Q: The target is small ribosomal subunit protein bS6 from a Chloroflexota bacterium.

Target sequence: MAQGETEYEIMVVLHPDIVGEQVDERMAHLRGTLTQHGNDVTEVIDWGRRRLAYPIKQSYEGHYLIAHYDGGADARRDELEQSLLIDEQVLRHLIVRRDH

Starting nanobody, numbered sequentially: QVQLQESGGGLVQAGGSLRVSCAASGRTIGLATVAWFRQAPGKEREFLAAMRPFEDTDYGDSVRGRFTISRDYAKNSVDLQLDGLRPEDTAVYYCAALYSPDLSPDESDYDYWGQGTQVTVSS

Structure prediction before any mutation:
Amino acid sequence: MAQGETEYEIMVVLHPDIVGEQVDERMAHLRGTLTQHGNDVTEVIDWGRRRLAYPIKQSYEGHYLIAHYDGGADARRDELEQSLLIDEQVLRHLIVRRDH
Amino acid sequence: QVQLQESGGGLVQAGGSLRVSCAASGRTIGLATVAWFRQAPGKEREFLAAMRPFEDTDYGDSVRGRFTISRDYAKNSVDLQLDGLRPEDTAVYYCAALYSPDLSPDESDYDYWGQGTQVTVSS
């Protein structure tokens, strides 16, 4: 039986009106949200502002944050995704895990 | 960290189709920009297509409308569907990855490369 943690990466695209110290606050918030739902965050990375291929919620740009984390037995992915979906400043998110 | 391996090359008749695949191991490429290039003998490497995270794409002018890039998260792979093949499409096809949402036609921007797969189109 497998006992190890599963490694994940998440990309969160934020509304482009998040600037300056607000970016640091959103990075801390992402770390907190991941931790609250049972994950061990190893890194949060600010990839900055990028153009979108098509508008999302009428925004033509997004602010990209990346987090690397380990999911444990207590990780609650459905609750994590729900928290991201209801956040008005989150335009999109994508969670990927390492393929076997 | 990531290792890229192309497959699916081969010999095909003009007008035919072929699908080349870029499988990744060691790390997911789901959050990478992945691009396809090709190089014929004696020519410079040519940009064909790239896909950013969230499946945003761009294509080189010579292949737009004929080639289609796609991503399979479950297989950790990025494929290039080659349709309407011509003898001048004969080349070694390479995949490359960049861990960034940037999309670039410049080969020097990509950090990881596969070994290439040969596509030969006969008349």
């Amino acid at each position: 039986m497998a006992q190890g943690e599963t490694e994940y990466e998440i990309m969160v695209v934020l509304h482009p009106d998040i600037v300056g110290e607000q970016v640091d606050e959103r990075m801390a918030h992402l770390r907190g949200t991941l931790t609250q739902h049972g994950n061990d965050v190893t890194e949060v990375i600010d990839w900055g502002r990028r153009r979108l291929a098509y508008p999302i919620k009428q925004s033509y740009e997004g602010h990209y944050l990346i987090a690397h984390y380990d999911g444990g037995a207590d990780a609650r992915r459905d609750e994590l995704e729900q928290s991201l979906l209801i956040d008005e400043q989150v335009l999109r998110h994508l969670i990927v895990r390492r393929d076997h | 960290q990531v290792q890229l391996q192309e497959s699916g090359g081969g010999l095909v008749q003009a007008g035919g189709s072929l699908r080349v695949s870029c499988a990744a191991s060691g790390r997911t490429i789901g959050l990478a920009t992945v691009a396809w290039f090709r190089q014929a003998p004696g020519k410079e490497r040519e940009f064909l297509a790239a896909m950013r995270p969230f499946e945003d794409t761009d294509y080189g002018d010579s292949v737009r409308g004929r080639f289609t890039i796609s991503r399979d998260y479950a297989k950790n792979s990025v494929d290039l569907q080659l349709d309407g093949l011509r003898p001048e499409d004969t080349a070694v096809y390479y995949c490359a990855a960049l861990y960034s949402p940037d999309l670039s036609p410049d080969e020097s921007d990509y950090d990881y490369w596969g070994q290439g797969t040969q596509v030969t189109v006969s008349s």

A: All structures and binding effects here are computed rather than measured, and could be mistaken.

Q: If Tyr99→Arg/Asp102→Tyr were made in the binder's CDR3, would you predict stronger or weaker binding?

A: Much weaker. Tyr99 only grazes the target's Trp47, while Asp102 forms a salt bridge with its Arg50. The variant has no reliable modelled placement. Removing a negative charge and adding a positive one near that arginine may be why, so the starting design stays.

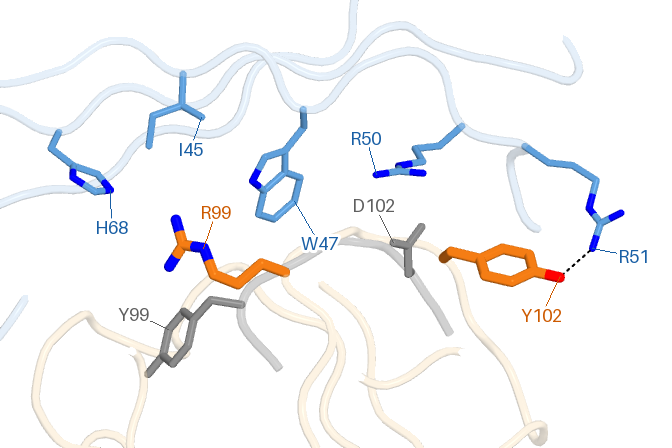
Tyr99→Arg/Asp102→Tyr near target Trp47 and Arg50, with old side chains gray, new ones orange and target residues blue. Only one of the repeated predictions is pictured each time, with dashes for its possible hydrogen bonds; the text counts only contacts that most of the models share.

Q: Could Arg52→Asp/Ser100→Gly, in CDR2 and CDR3, cost the binder some grip?

A: Yes, the predicted grip loosens. Arg52 hydrogen-bonds to the backbone of target Arg51, whereas the shorter aspartate finds no steady partner. Gly100 still brushes target Trp47 but no longer Arg50. Binder Asp56 gains a salt bridge to target Arg92, but Asp102 loses its own to Arg50. Neither replacement is kept.

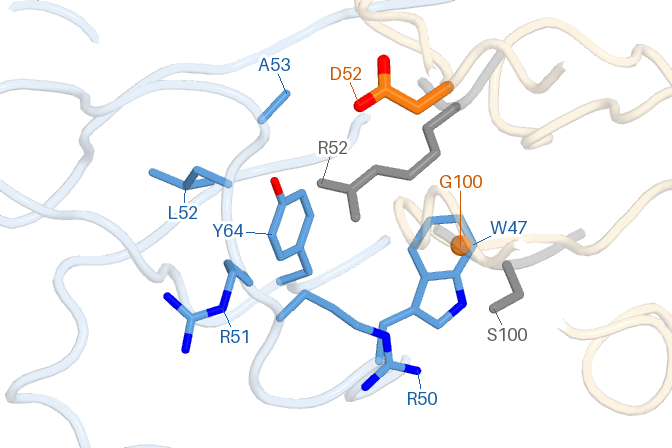
Arg52→Asp/Ser100→Gly near target Trp47, Arg50 and Arg51.

Q: What is the expected affinity change for Thr28→Lys/Gly30→Tyr in CDR1?

A: A large decrease, with no dependable bound arrangement. In the starting design, which remains in place, Thr28 rests on target Val96 and Gly30 skims Leu94 and Val96. Two much larger side chains may not fit so close to that strand.

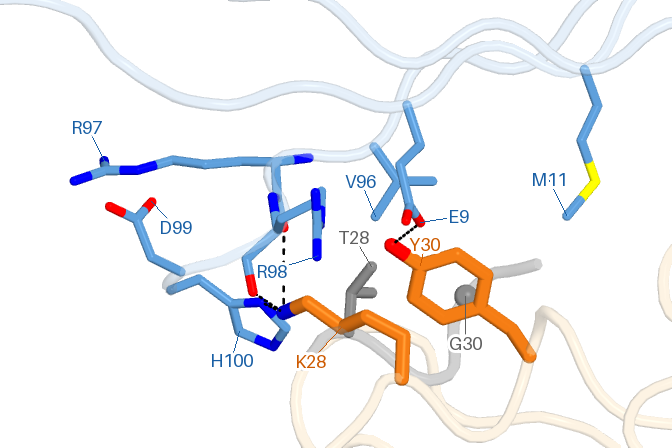
Thr28→Lys/Gly30→Tyr near target Val96, Arg97 and Arg98.

Q: Would Thr28→Ser/Asp58→Lys, in CDR1 and CDR2, give a stronger or weaker predicted binder?

A: Stronger, making this the best design so far. Ser28 keeps threonine's contact with target Val96, and adds contact with Arg98 and a backbone-to-backbone hydrogen bond to it. The backbone of binder Ala74 also bonds to target His100. Losing a methyl group may let CDR1 settle closer. Position 58 has no steady contact either way, though its charge reversal could still contribute.

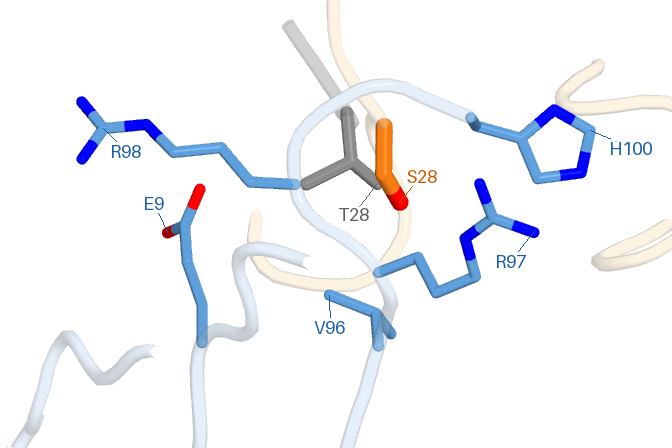
Thr28→Ser beside target Val96, Arg97 and Arg98.

Q: Might Glu55→Gly/Asp56→Glu in CDR2 loosen the hold?

A: Yes, the modelled hold loosens, and the pair is dropped. Position 55 has no lasting target contact before or after. Glu56 lies against target Ala53, as aspartate does, and adds a hydrogen bond to its backbone. These contacts don't explain the decline.

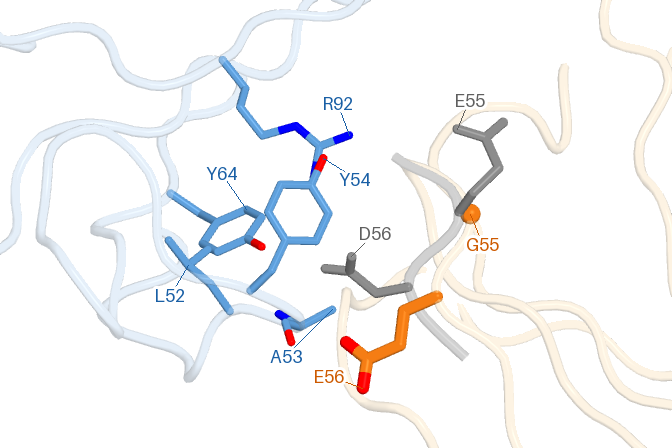
Glu55→Gly/Asp56→Glu near target Ala53, Tyr54 and Arg92.

Q: What affinity change is expected from Ser28→Thr/Arg52→Asp?

A: A large decrease, and the binder cannot be placed with confidence. The best design so far keeps Ser28, bonded to the backbone of target Arg98, and Arg52, bonded to that of Arg51. Threonine is tolerated in the starting design, while Asp52 now appears in a second losing pair, so suspicion leans toward the aspartate.

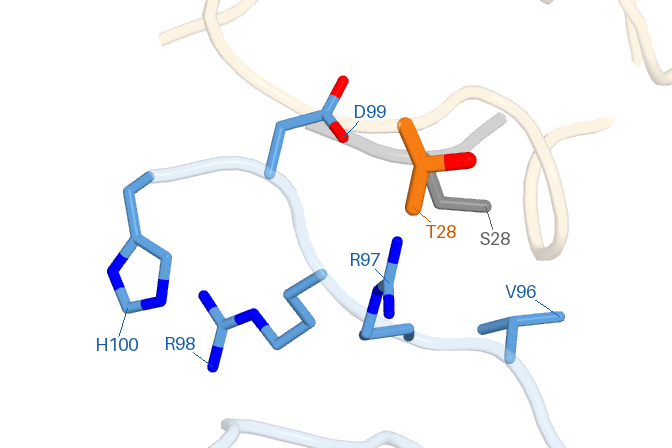
Ser28→Thr beside target Val96 and Arg98.

Q: With Tyr99→Phe/Ser100→Asp in CDR3, would you predict a stronger or weaker binder?

A: Neither; comparable to before. Phenylalanine touches target Trp47 as lightly as tyrosine does. Asp100 turns serine's faint contacts into packing against Trp47 and a salt bridge with Arg50. Binder Asp102 already pairs with that arginine, so another acid may add little. The pair is not adopted.

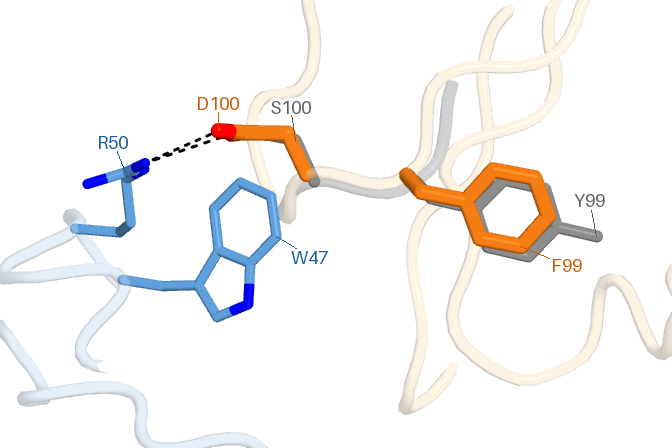
Tyr99→Phe/Ser100→Asp beside target Trp47 and Arg50.

Q: Could Ala32→Ser/Asp56→Glu, in CDR1 and CDR2, cost some grip?

A: No, the predicted grip tightens, and this becomes the best design so far. Position 32 makes no steady target contact in either form. The longer Glu56 again adds a hydrogen bond to the backbone of target Ala53. Elsewhere, binder Tyr99 now meets target Trp47 and Glu9, hydrogen-bonding to the latter, while Ser28 leaves Val96. Glu56 also belongs to an earlier losing pair, so it cannot simply take the credit.

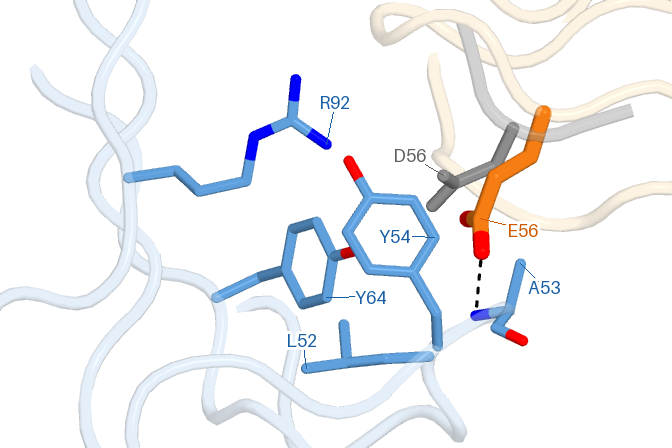
Asp56→Glu near target Ala53, Tyr54 and Arg92.

Q: How is affinity expected to change with Leu31→Val/Phe54→Thr, in CDR1 and CDR2?

A: It drops sharply, with no convincing complex, so both original residues stay. Leu31 covers target Glu9, Ile10, Met11, Leu94 and Val96, and Phe54 covers Met11, Val13, Arg92, His93 and Leu94. Smaller, beta-branched side chains probably leave this largely hydrophobic sheet surface poorly filled.

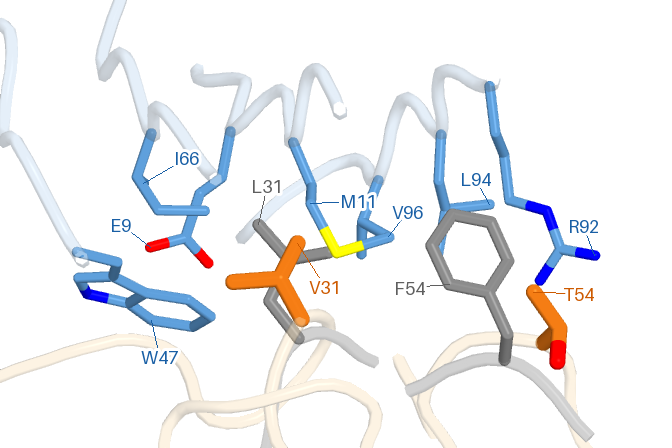
Leu31→Val/Phe54→Thr near target Met11, Leu94 and Val96.

Q: If Ser28→Asp/Glu56→Trp were made, would the predicted binding be stronger or weaker?

A: Much weaker, and the pair is set aside. Ser28 bonds to the backbone of target Arg98, and Glu56 to that of Ala53. The variant's position is too uncertain to assign new contacts. Charge at the close CDR1 contact, or a bulky ring replacing the CDR2 acid, could be responsible.

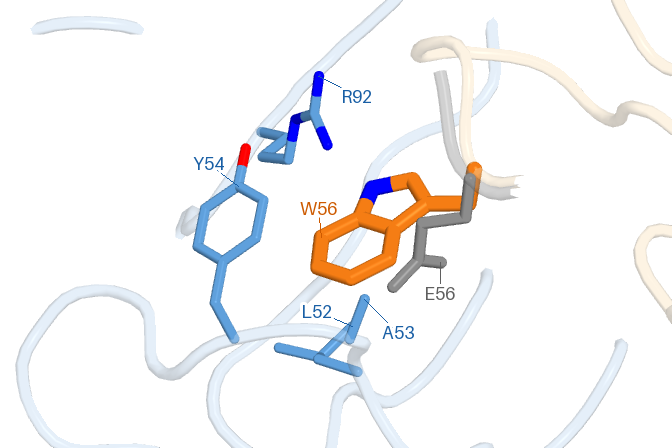
Glu56→Trp, laid onto the earlier design's pose, near target Ala53, Tyr54 and Arg92.

Q: Would Ser28→Gln/Pro101→Gln, in CDR1 and CDR3, weaken the grip?

A: Yes, the predicted grip loosens greatly, leaving no trustworthy pose, and neither is kept. Ser28 sits against target Arg98, while Pro101 nestles among target Trp47, Arg50 and Tyr64. Proline's rigid ring suits aromatic neighbours, and a flexible, polar glutamine may lose that fit, though lengthening residue 28 could matter too.

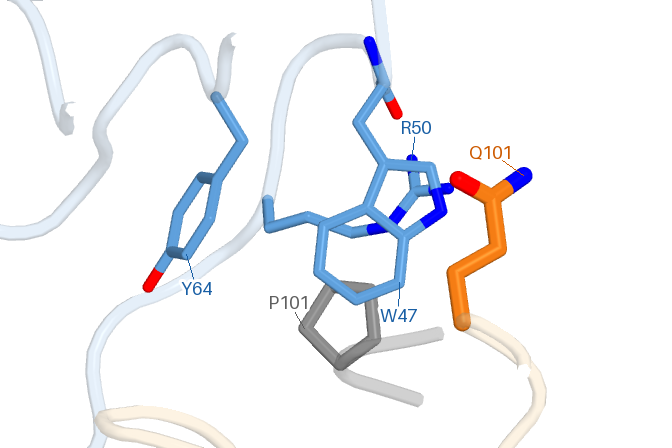
Pro101→Gln among target Trp47, Arg50 and Tyr64.

Q: What is the expected affinity change for Glu55→Gly/Pro105→Val, in CDR2 and CDR3?

A: An increase, giving a new best design so far. Neither position steadily touches the target, before or after. Yet binder Ser28 gains a hydrogen bond to the backbone of target Arg97, Arg52 settles against Ala53, and Glu56 trades its bond to Ala53 for contact with Tyr54. Altered loop flexibility might explain this. Gly55 also features in an earlier losing pair, so any benefit may depend on its surroundings.

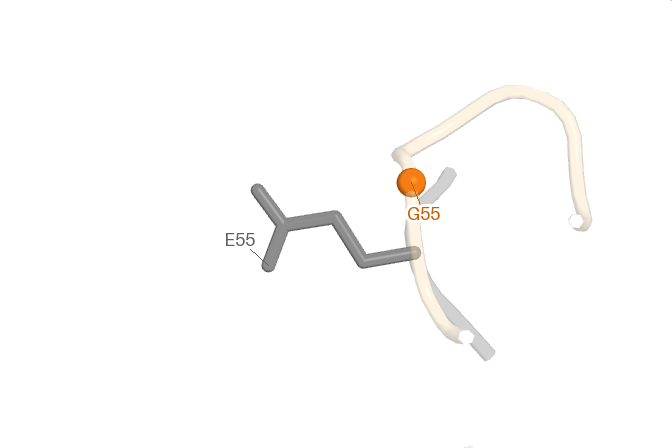
Glu55→Gly, with no target residue close enough to be drawn.

Q: Would you predict Leu31→Phe/Glu56→Trp to bind more strongly or more weakly?

A: Far more weakly, so it goes no further. Phe31 keeps leucine's contacts and also reaches target Ile10 and Trp47. Trp56, however, scarcely meets target Ala53, giving up glutamate's contact with Tyr54 and its salt bridge with Arg92. Binder Ser28 also loses its bond to target Arg97. The lost charge pair is a plausible cause, although the larger ring at 31 may also displace CDR1.

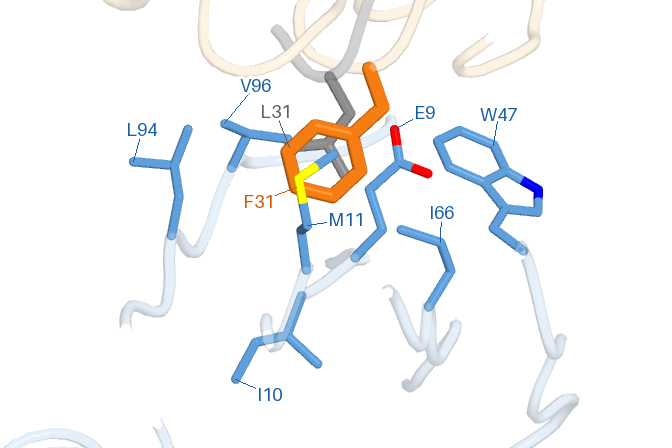
Leu31→Phe among target Ile10, Met11, Trp47 and Leu94.

Q: Could Arg27→His/Ser100→Arg, in CDR1 and CDR3, cost the binder some of its hold?

A: Yes, the computed hold loosens, and both are discarded. His27 keeps contact with target Arg98 and avoids arginine's like-charge pairing there, but loses the salt bridge to Glu7. Arg100 leans on target Trp47, yet replaces serine's hydrogen bond to Arg50 with a probably repulsive positive charge. Binder Glu56 also loses its bridge to target Arg92.

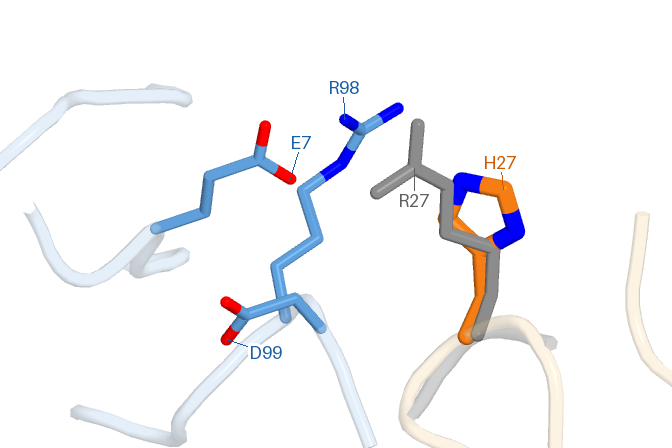
Arg27→His near target Glu7 and Arg98.

Q: What change in affinity is expected for Gly30→Leu/Arg52→Asn?

A: A large decrease, so Gly30 and Arg52 stay. Leu30 presses on target Val96, which glycine only skims, but binder Ser28 loses its bonds to the backbones of target Arg97 and Arg98. Asn52 retains none of arginine's contacts with target Arg51 and Ala53. The leucine may prop CDR1 away, while asparagine, like aspartate, seems too short.

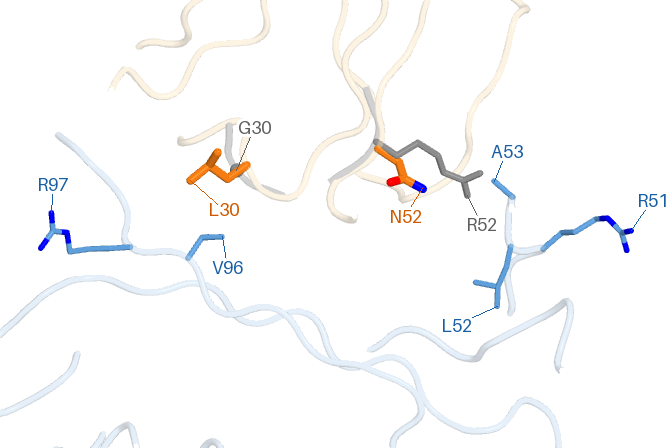
Gly30→Leu/Arg52→Asn near target Val96, Arg51 and Ala53.

Q: If Arg27→Tyr/Asp102→Pro were made, would the modelled binder be stronger or weaker?

A: Much weaker, with no credible placement, and it is passed over. Arg27 pairs with target Glu7 and Asp102 with target Arg50. Neither new residue can form a salt bridge, and proline may also distort CDR3.

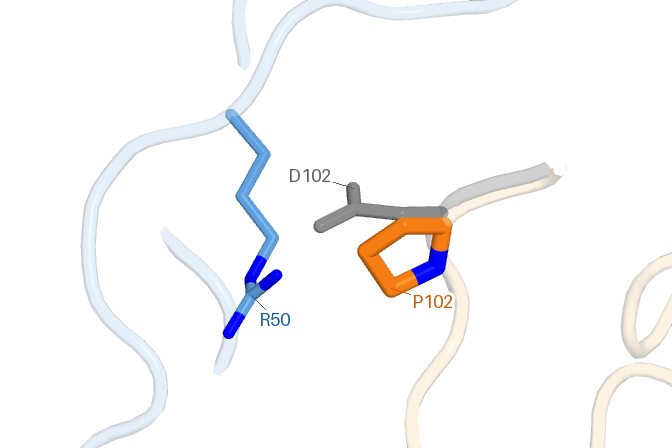
Asp102→Pro, laid onto the earlier design's pose, beside target Arg50.

Q: Might Gly26→Arg/Gly30→Val in CDR1 loosen the grip?

A: Yes, the predicted grip loosens greatly, and both glycines remain. Position 26 merely swaps a glancing contact with target His100 for one with Asp99. Val30 sits more firmly on target Leu94 and Val96. Despite some gains elsewhere, binder Ser28 loses its bond to target Arg97 and its packing against Arg98, and Leu31 leaves Ile66. As with leucine, a side chain at 30 may shift the loop.

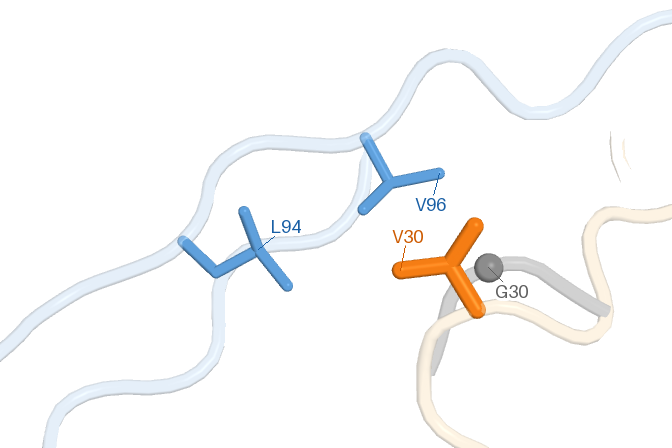
Gly30→Val beside target Leu94 and Val96.

Q: What is the expected affinity change for Leu31→Ile/Asp102→Asn?

A: A large decrease, and neither is carried forward. Ile31 keeps leucine's contacts and adds target Trp47. Asn102 still lies against target Arg50, but a neutral hydrogen bond replaces the salt bridge. That suggests the charge matters, although isoleucine's different branching may share the blame.

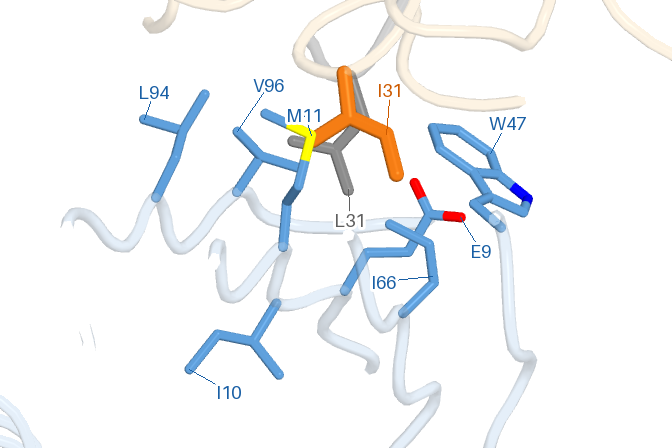
Leu31→Ile among target Met11, Trp47, Ile66 and Val96.

Q: Would Ser28→Thr/Glu56→Asp make a stronger or weaker predicted binder?

A: Much weaker. Both restore starting residues. Thr28 keeps its contacts with target Arg98 but lacks serine's hydrogen bond to the Arg97 backbone. Asp56 still touches target Ala53 but loses Tyr54 and the salt bridge with Arg92. A methyl group more at one site and a methylene less at the other appear to matter in this setting.

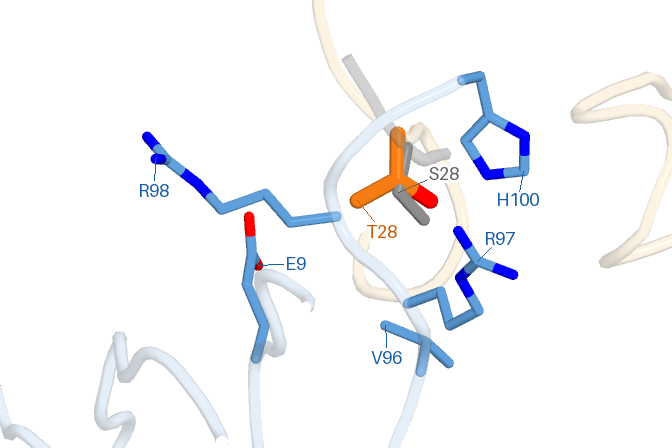
Ser28→Thr beside target Arg97 and Arg98.

Q: Which design is best overall?

A: The one carrying Thr28→Ser/Ala32→Ser/Glu55→Gly/Asp56→Glu/Asp58→Lys/Pro105→Val. It is predicted to bind far better than the starting design, with a confidently modelled interface.

Its sequence: QVQLQESGGGLVQAGGSLRVSCAASGRSIGLSTVAWFRQAPGKEREFLAAMRPFGETKYGDSVRGRFTISRDYAKNSVDLQLDGLRPEDTAVYYCAALYSPDLSVDESDYDYWGQGTQVTVSS

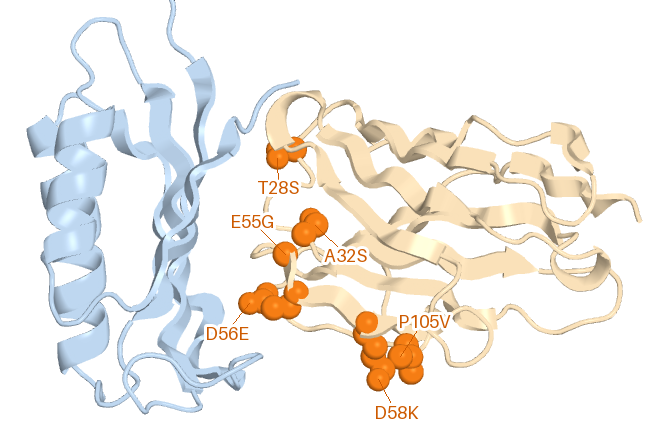
The final complex, with the target pale blue, the binder pale orange and side chains that differ from the start as orange spheres.

Q: What does this target want from a binder?

A: The predictions favor hydrophobic cover for the target's sheet around Met11, Leu94 and Val96, supplied by binder Leu31, Pro53, Phe54 and framework Tyr73. In CDR3, Pro101 fits against target Trp47 and Tyr64, and Tyr99 hydrogen-bonds to target Glu9 and His68.

Around that core, they favor complementary charges: binder Arg27 for target Glu7, Glu56 for Arg92, and Asp102 for Arg50. They also favor bonds to the target's backbone, from a long Arg52 to Arg51 and from a small Ser28 to Arg97 and Arg98.

They weigh against bulk at binder positions 28 and 30, short side chains at 52, tryptophan at 56, reshaping Leu31, shrinking Phe54, and positive charge or loss of the acid near target Arg50. Every replacement comes in a pair, so these individual preferences are inferences, and extra contacts alone do not reliably improve predicted binding.